# Eighteen-free title

A minibinder against flavodoxin is followed here change by change. The target is flavodoxin from Gammaproteobacteria.

Target sequence: MLKIIFGTESGNAEMAAEDMATALNDSGITATAVAMDTYDVAEIANEEHIILMTSTYGEGELPMTAAPFYESLKASSPDLKGVKFSAFGLGDSTYETYNQAIKSLINLMQDLGAKQVGEPGFHDAALPYAVSDMAVCWASRQFIIAN

Starting binder sequence: GPSEREIRFAKRRVLNAKVAKHGEMRQAIEANPNPSEEAKAAKKALAKEILQYMAENFPGFPFGEDQKRLQ

Modelled complex:
């Protein structure tokens, strides 16, 4: 089971995570999209491999649904040795804080002992590409055709 | 002619079909205790086809090490 744990303010990351889960499931990889604000952080140390997906808002801030996830994870400080994760960020390269939210999550996960697998994916709102198309392409390369 | 949205959805449907076919090949290989080299090579060939399709149809997709694998 591959969980795509997403943070969003406007729904774009949710749509992309759902499309990514669909592509993974169609390829025979069991996957589900879960909102960060509904995810039980007490379970994260039991995950084998998760995908973290979030947009960046404000001056590099986590979106409203991601901030409680981040703070709960930081406060509980679980030992994540044995947890693998991959990361996909939604950002806008016209801002200095481009994709800072996903970078903050990556740093926290690694500080807790988790291992990042593969290269991070990024969507750039300054370019004319749909977020779901980029997320599905990234997941296809990262998870589907790699095997 | 078809709208930009319709063209994009058609490209995504083709990508999804190729990805699903790759998954079928992977599952068949995994279910076989002694998979043939032909089956493994066919799956690898489809993976290269998918990378090529993404490069041609979804410009802006980052291709670092994957770009080398298309050559």
């Amino acid at each position: 089971m591959l969980k795509i744990i997403f943070g969003t303010e406007s729904g774009n990351a949710e749509m992309a995570a759902e499309d990514m889960a669909t592509a993974l499931n169609d390829s025979g990889i069991t996957a589900t999209a879960v909102a960060m604000d509904t995810y039980d952080v007490a379970e994260i140390a039991n995950e084998e491999h998760i995908i973290l997906m979030t947009s960046t808002y404000g001056e590099g801030e986590l979106p409203m649904t991601a901030a409680p996830f981040y703070e709960s994870l930081k406060a509980s400080s679980p030992d994540l040795k044995g947890v693998k994760f991959s990361a996909f960020g939604l950002g806008d390269s016209t801002y200095e804080t481009y994709n800072q939210a996903i970078k903050s999550l990556i740093n926290l996960m690694q500080d807790l002992g988790a291992k990042q697998v593969g290269e991070p994916g990024f969507h750039d709102a300054a370019l004319p590409y749909a977020v779901s198309d980029m997320a599905v392409c990234w997941a296809s390369r990262q998870f589907i055709i790699a095997n | 002619g078809p709208s930009e949205r319709e063209i994009r959805f058609a490209k995504r449907r083709v990508l999804n079909a190729k990805v699903a076919k790759h998954g079928e090949m992977r599952q068949a290989i995994e279910a076989n205790p002694n998979p043939s080299e032909e089956a493994k090579a066919a799956k690898k060939a489809l993976a290269k086809e998918i990378l090529q399709y993404m490069a041609e149809n979804f410009p802006g997709f980052p291709f670092g090490e994957d770009q080398k694998r298309l050559q």

All structures and binding effects described here are computed predictions, not laboratory measurements.

## Round 1: R8E and A20I

Predicted effect on affinity, R8E with A20I: strongly detrimental. In the binder's first helix, Arg8 lies against target Ala130 and forms a salt bridge with target Asp133, while Ala20 rests on target Asp26. The variant has no reliable placement. Glutamate may repel the aspartate, and isoleucine may crowd its neighbour, but the two effects cannot be separated. The starting design remains the current lead.

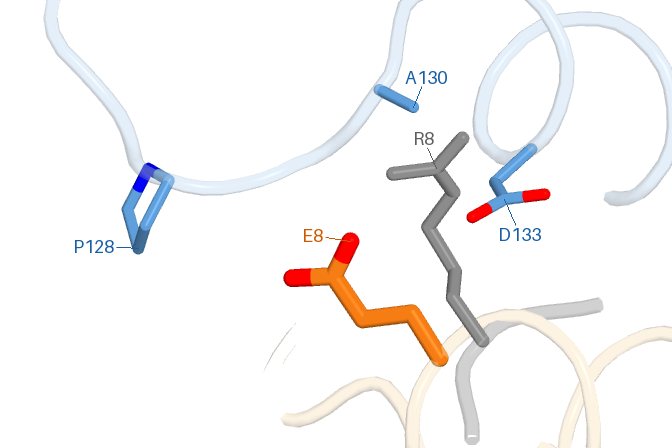
R8E, with the old side chain gray, the new one orange, and target Pro128, Ala130 and Asp133 blue. Throughout, dashed lines are the polar contacts of just the one model drawn; the discussion ignores those that don't recur across predictions.

## Round 2: F61Y

The F61Y substitution is predicted to be roughly neutral for affinity. Binder Phe61, in the loop after helix 2, nestles against target Cys137, Trp138 and Arg141. Tyrosine adds a hydrogen bond to that arginine but loses the tryptophan contact, so gain and loss may cancel. The current lead keeps phenylalanine.

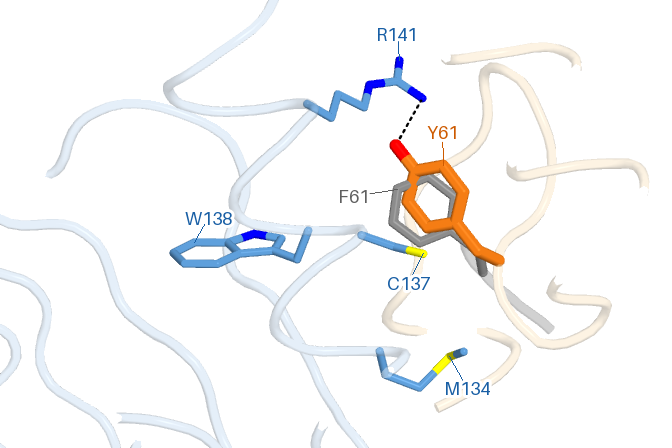
F61Y beside target Met134, Cys137, Trp138 and Arg141.

## Round 3: R8Y and I50L

Let's talk about R8Y with I50L. The pair is expected to hurt binding badly. Tyrosine lacks the charge that binder Arg8 offers target Asp133, and leucine reshapes the helix 2 side chain that meets target Ile145. Either could matter, and the modelled complex is too uncertain to say more. Neither change is kept.

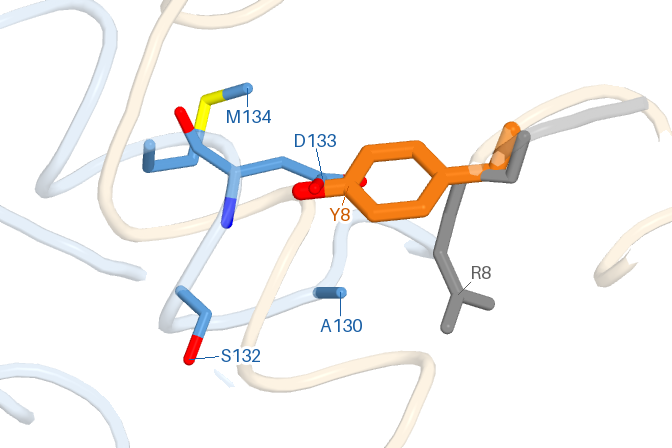
R8Y overlaid on the earlier design's pose, near target Ala130, Ser132, Asp133 and Met134.

## Round 4: M54I

With M54I, affinity is predicted to decrease. Binder Met54 reaches from helix 2 to target Cys137. Isoleucine is also hydrophobic, but it is shorter and branches near the backbone, so it may fit less well. Its contacts cannot be read reliably here, and methionine stays.

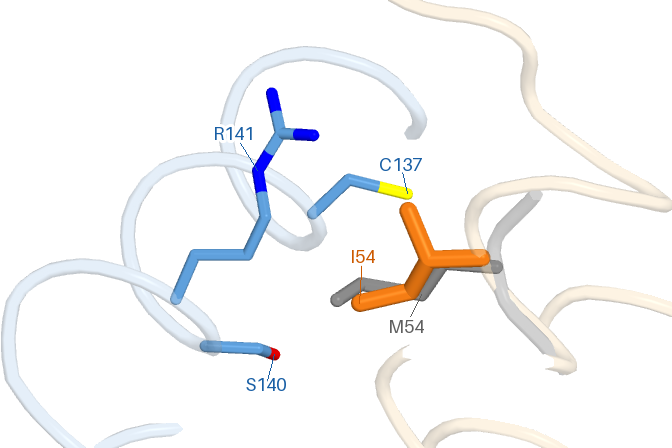
M54I with target Cys137, Ser140 and Arg141.

## Round 5: F61L

Expected effect on affinity, F61L: detrimental. The binder gives up the ring that meets target Cys137, Trp138 and Arg141, and no dependable arrangement emerges. Since tyrosine is tolerated here, the site seems to prefer a broad aromatic face to a smaller aliphatic group. The change is dropped.

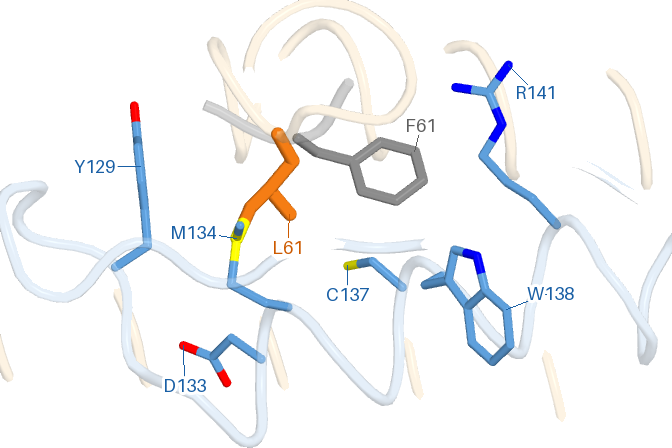
F61L among target residues including Cys137, Trp138 and Arg141.

## Round 6: A47Y

The A47Y substitution reduces predicted affinity. Binder Ala47, in helix 2, only grazes target Ile145. A light contact need not mean there is spare room, and tyrosine may be too bulky, although its position is uncertain. Alanine stays.

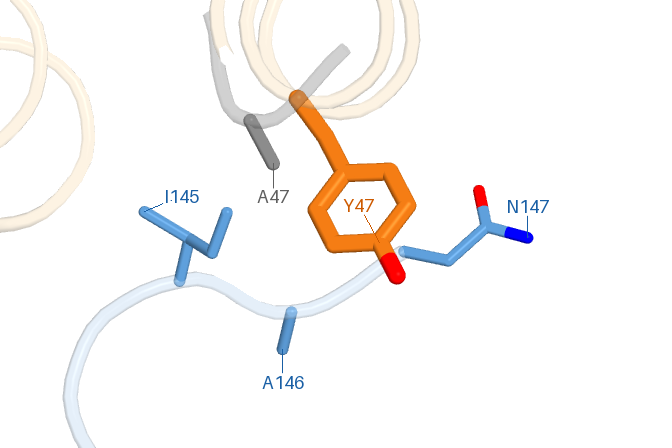
A47Y near target Ile145, Ala146 and Asn147.

## Round 7: L51Q

Consider L51Q. It hurts modelled binding. Leu51, in the binder's second helix, makes a hydrophobic contact with target Ile145. The variant cannot be placed with confidence, but a polar amide is plausibly a poor partner for that nonpolar side chain. The current lead is unchanged.

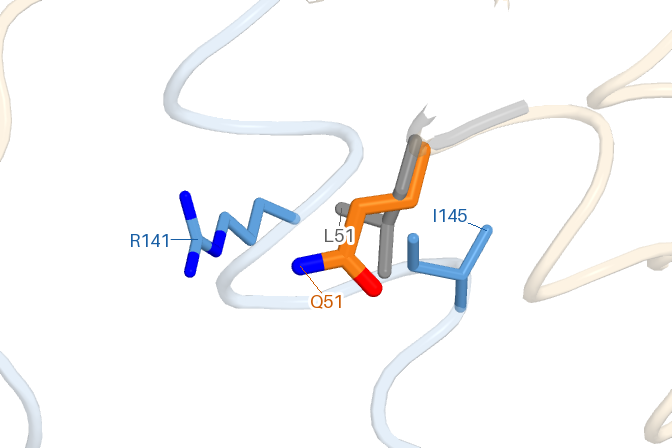
L51Q beside target Arg141 and Ile145.

## Round 8: R26T and Q27L

With R26T and Q27L together, affinity is expected to fall. In helix 1, binder Arg26 donates a hydrogen bond to the backbone of target Ser27, while binder Gln27 brushes target Gly28. Threonine may be too short for that bond, but the new geometry is unresolved and leucine could also contribute. Both changes are discarded.

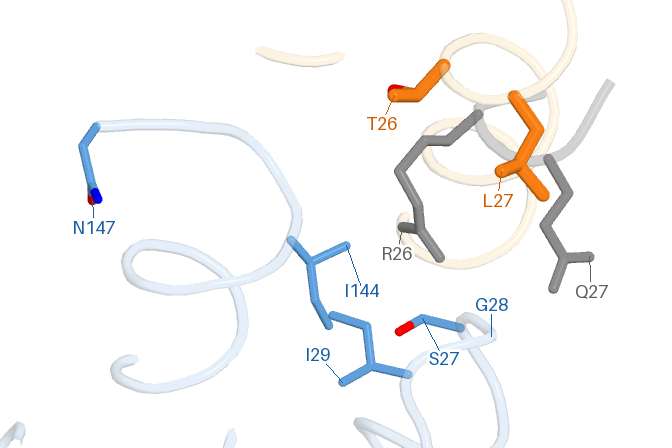
R26T and Q27L near target Ser27, Gly28, Ile29, Ile144 and Asn147.

## Round 9: M54I and F63G

Computed effect on affinity, M54I with F63G: detrimental. Binder Ile54 contacts target Cys137, as methionine does, and binder loop position 63 skims target Arg141 both before and after. These contacts do not explain the decline. M54I is already unfavorable alone, so glycine's role is unclear. Neither change carries forward.

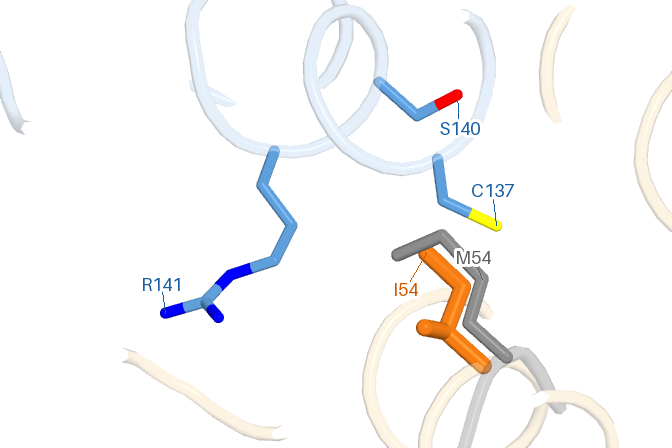
M54I in the double variant, with target Cys137, Ser140 and Arg141.

## Round 10: R26I

The R26I substitution sharply reduces predicted affinity. Isoleucine's side chain cannot replace the hydrogen bond from binder Arg26 to the target's Ser27 backbone, and the complex becomes poorly defined. Together with round 8, this suggests that short, branched residues suit the position less than a long polar one. Arginine stays.

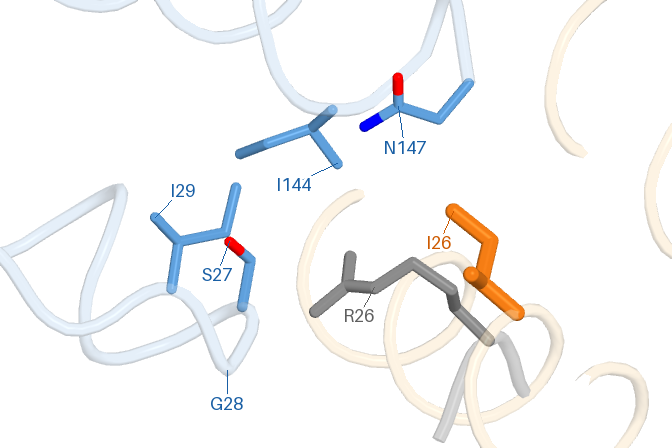
R26I near target Ser27, Gly28, Ile29, Ile144 and Asn147.

## Round 11: R8V

Let's look at R8V. It is predicted to hurt binding. Valine has neither the reach nor the charge that binder Arg8 brings to target Ala130 and Asp133, which may explain the loss, though no trustworthy placement confirms it. This time the effect belongs to position 8 alone. The current lead is still the starting design.

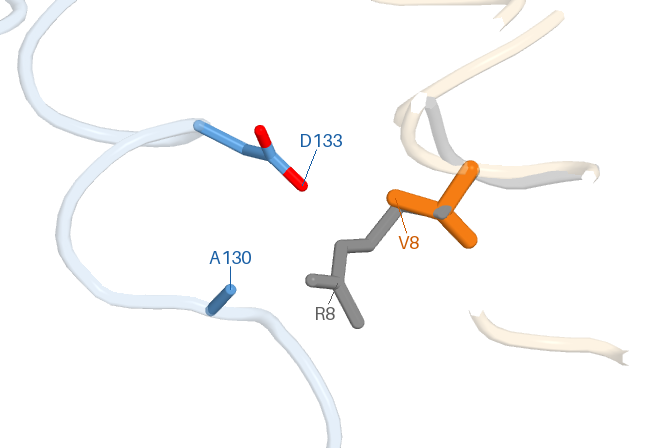
R8V beside target Ala130 and Asp133.

## Round 12: N16S

With N16S, affinity is predicted to increase. Binder Asn16, in helix 1, scarcely reaches target Val136, and serine has no consistent target contact. Elsewhere, binder Met54 gains contact with target Ser140, while binder Arg12 loses its packing against target Ser132. The smaller residue may let the binder settle differently, but the contacts offer no clear explanation. The N16S variant becomes the current lead.

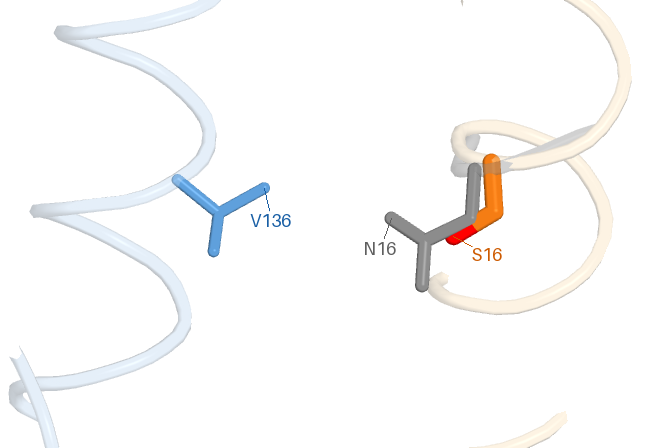
N16S near target Val136.

## Round 13: R8F and R12F

Predicted effect on affinity, R8F with R12F: strongly detrimental. Both binder arginines form salt bridges from helix 1 to target Asp133. Binder Arg12 also pairs with target Asp19 and leans on target Val136. Two phenylalanine side chains offer those acids neither charge nor hydrogen bonds, a plausible cause. However, the variant has no settled placement, and neither change can be singled out. Both are dropped.

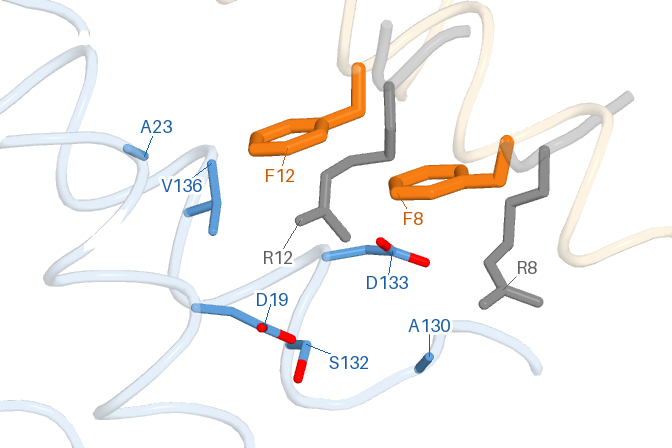
R8F and R12F with target residues including Asp19, Asp133 and Val136.

## Round 14: R12Y and A20K

The R12Y and A20K substitutions together enhance predicted affinity. Binder position 12 gives up its salt bridges, but tyrosine lies across target Ser132, Asp133 and Val136 and hydrogen-bonds to both the backbone and side chain of that aspartate. Binder Lys20 rests on target Ser27, whereas alanine in the current lead only grazes target Asp26.

Nearby, binder Leu15 now meets target Ser140, and binder Ser16 touches target Asp26 and hydrogen-bonds to the target's Ala23 backbone. In exchange, binder His22 and Ala47 lose contact with target Ile145, and binder Arg26 loses its bond to target Ser27. The credit belongs to the pair, and both join N16S in the current lead.

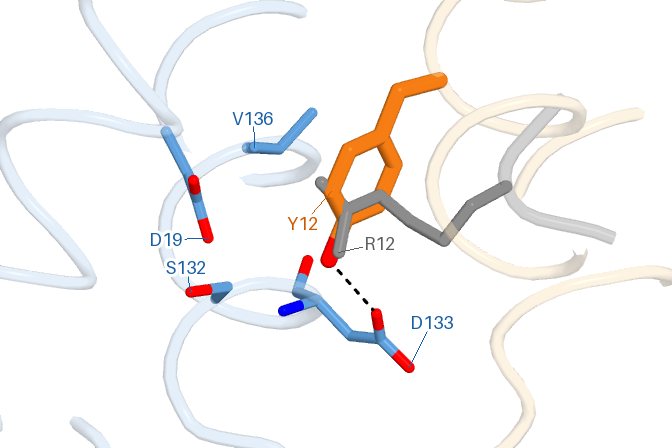
R12Y with target Asp19, Ser132, Asp133 and Val136.

## Round 15: G64Q

Let's talk about G64Q. It leaves predicted binding about the same. Neither glycine nor glutamine at this binder loop position makes a lasting contact with the target, which probably accounts for the indifference. Glycine stays.

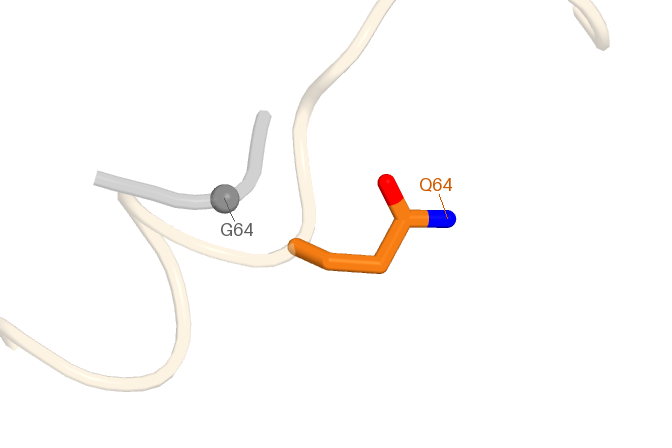
G64Q, with no target residue close enough to be drawn.

## Round 16: Y12N

With Y12N, affinity is expected to drop steeply. Binder Asn12 still hydrogen-bonds to target Asp133, but the ring's packing and the bond to the target backbone disappear. The binder shifts, losing the contacts its Leu15 and Ser16 gained in round 14 and recovering the earlier ones of its His22, Arg26 and Ala47. Because binder Lys20 is still present, the tyrosine appears necessary to hold the newer arrangement. The current lead keeps it.

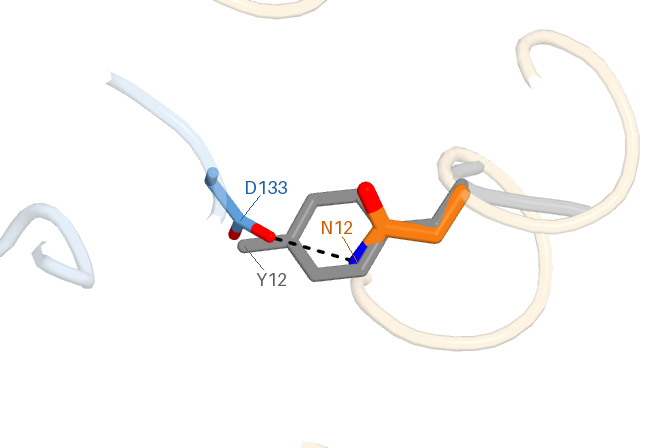
Y12N beside target Asp133, with the old binder overlaid on the new pose.

## Round 17: F63Q

Modelled effect on affinity, F63Q: beneficial. Binder Phe63 has no stable target contact in the current lead, and glutamine only brushes target Arg141. Binder Leu15 gains contact with target Cys137, yet binder Arg8 loses its salt bridge and binder Asp66 approaches the like-charged target Glu119. These mixed shifts do not readily explain the gain, though a polar residue may suit this loop better. F63Q enters the current lead.

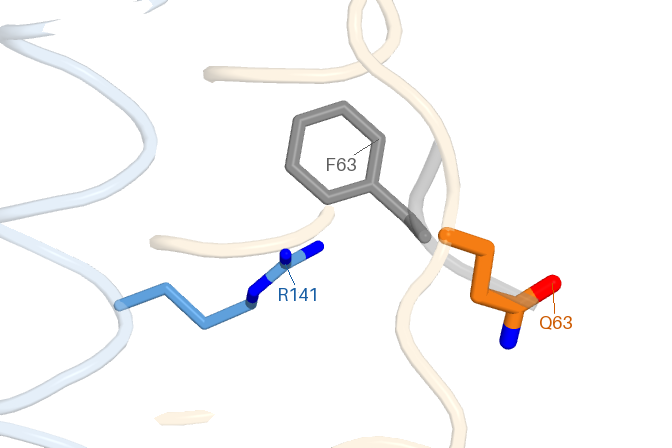
F63Q near target Arg141.

## Round 18: L51R and P59K

The L51R and P59K substitutions greatly reduce predicted affinity. Binder Leu51 sits against target Arg141 and Ile144, while binder Pro59, in the loop, has no regular target partner. Arginine could bring like charges together, and losing proline could loosen the loop. With two changes and no reliable complex, both ideas remain guesses. Neither change is kept.

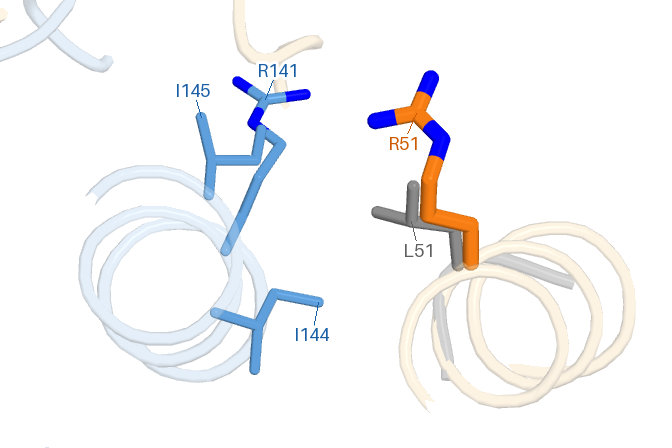
L51R overlaid on the earlier design's pose, near target Arg141, Ile144 and Ile145.

## The design with R12Y, N16S, A20K and F63Q

The best design overall comes from round 17. It is predicted to bind far better than the starting design, and its interface is modelled with confidence.

Final binder sequence: GPSEREIRFAKYRVLSAKVKKHGEMRQAIEANPNPSEEAKAAKKALAKEILQYMAENFPGFPQGEDQKRLQ

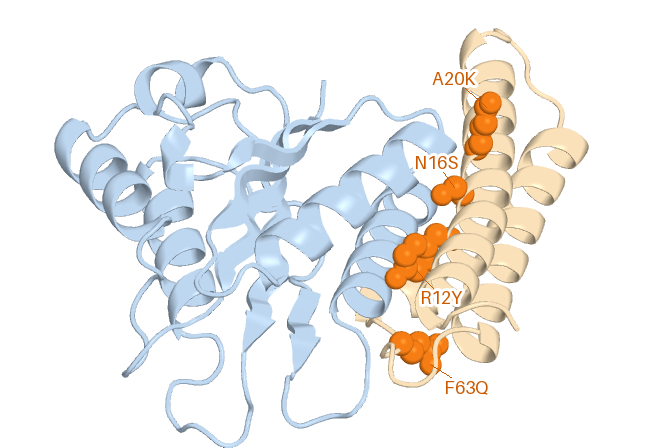
The final complex, with the target pale blue, the binder pale orange, and the side chains from R12Y, N16S, A20K and F63Q as orange spheres.

## What this target wants from a binder

Around target Ser132, Asp133 and Val136, the predictions favor tyrosine at binder position 12, where it combines ring packing with hydrogen bonding. They also favor keeping binder Arg8: every variant replacing it fares worse, although its salt bridge is absent from the final model. Further along helix 1, the small, polar Ser16 ends up hydrogen-bonding to target Ala23 and Ser27. Binder Lys20 is supported only in combination with R12Y. Binder Arg26, which finally rests on target Asn147, is preferred to isoleucine.

Along the target helix carrying Cys137, Trp138, Arg141 and Ile144, the predictions favor well-fitted nonpolar binder residues: small Ala47, aliphatic Leu51, flexible Met54 and an aromatic ring at position 61. At the edge of the interface, binder position 63 does better with glutamine than phenylalanine, and position 64 tolerates glutamine.

On the binder, the predictions argue against shrinking Tyr12 to asparagine, stripping the polar groups from positions 8 and 12 together, adding a bulky ring at 47, putting a polar residue at 51, or replacing Met54 or Phe61 with a branched aliphatic side chain.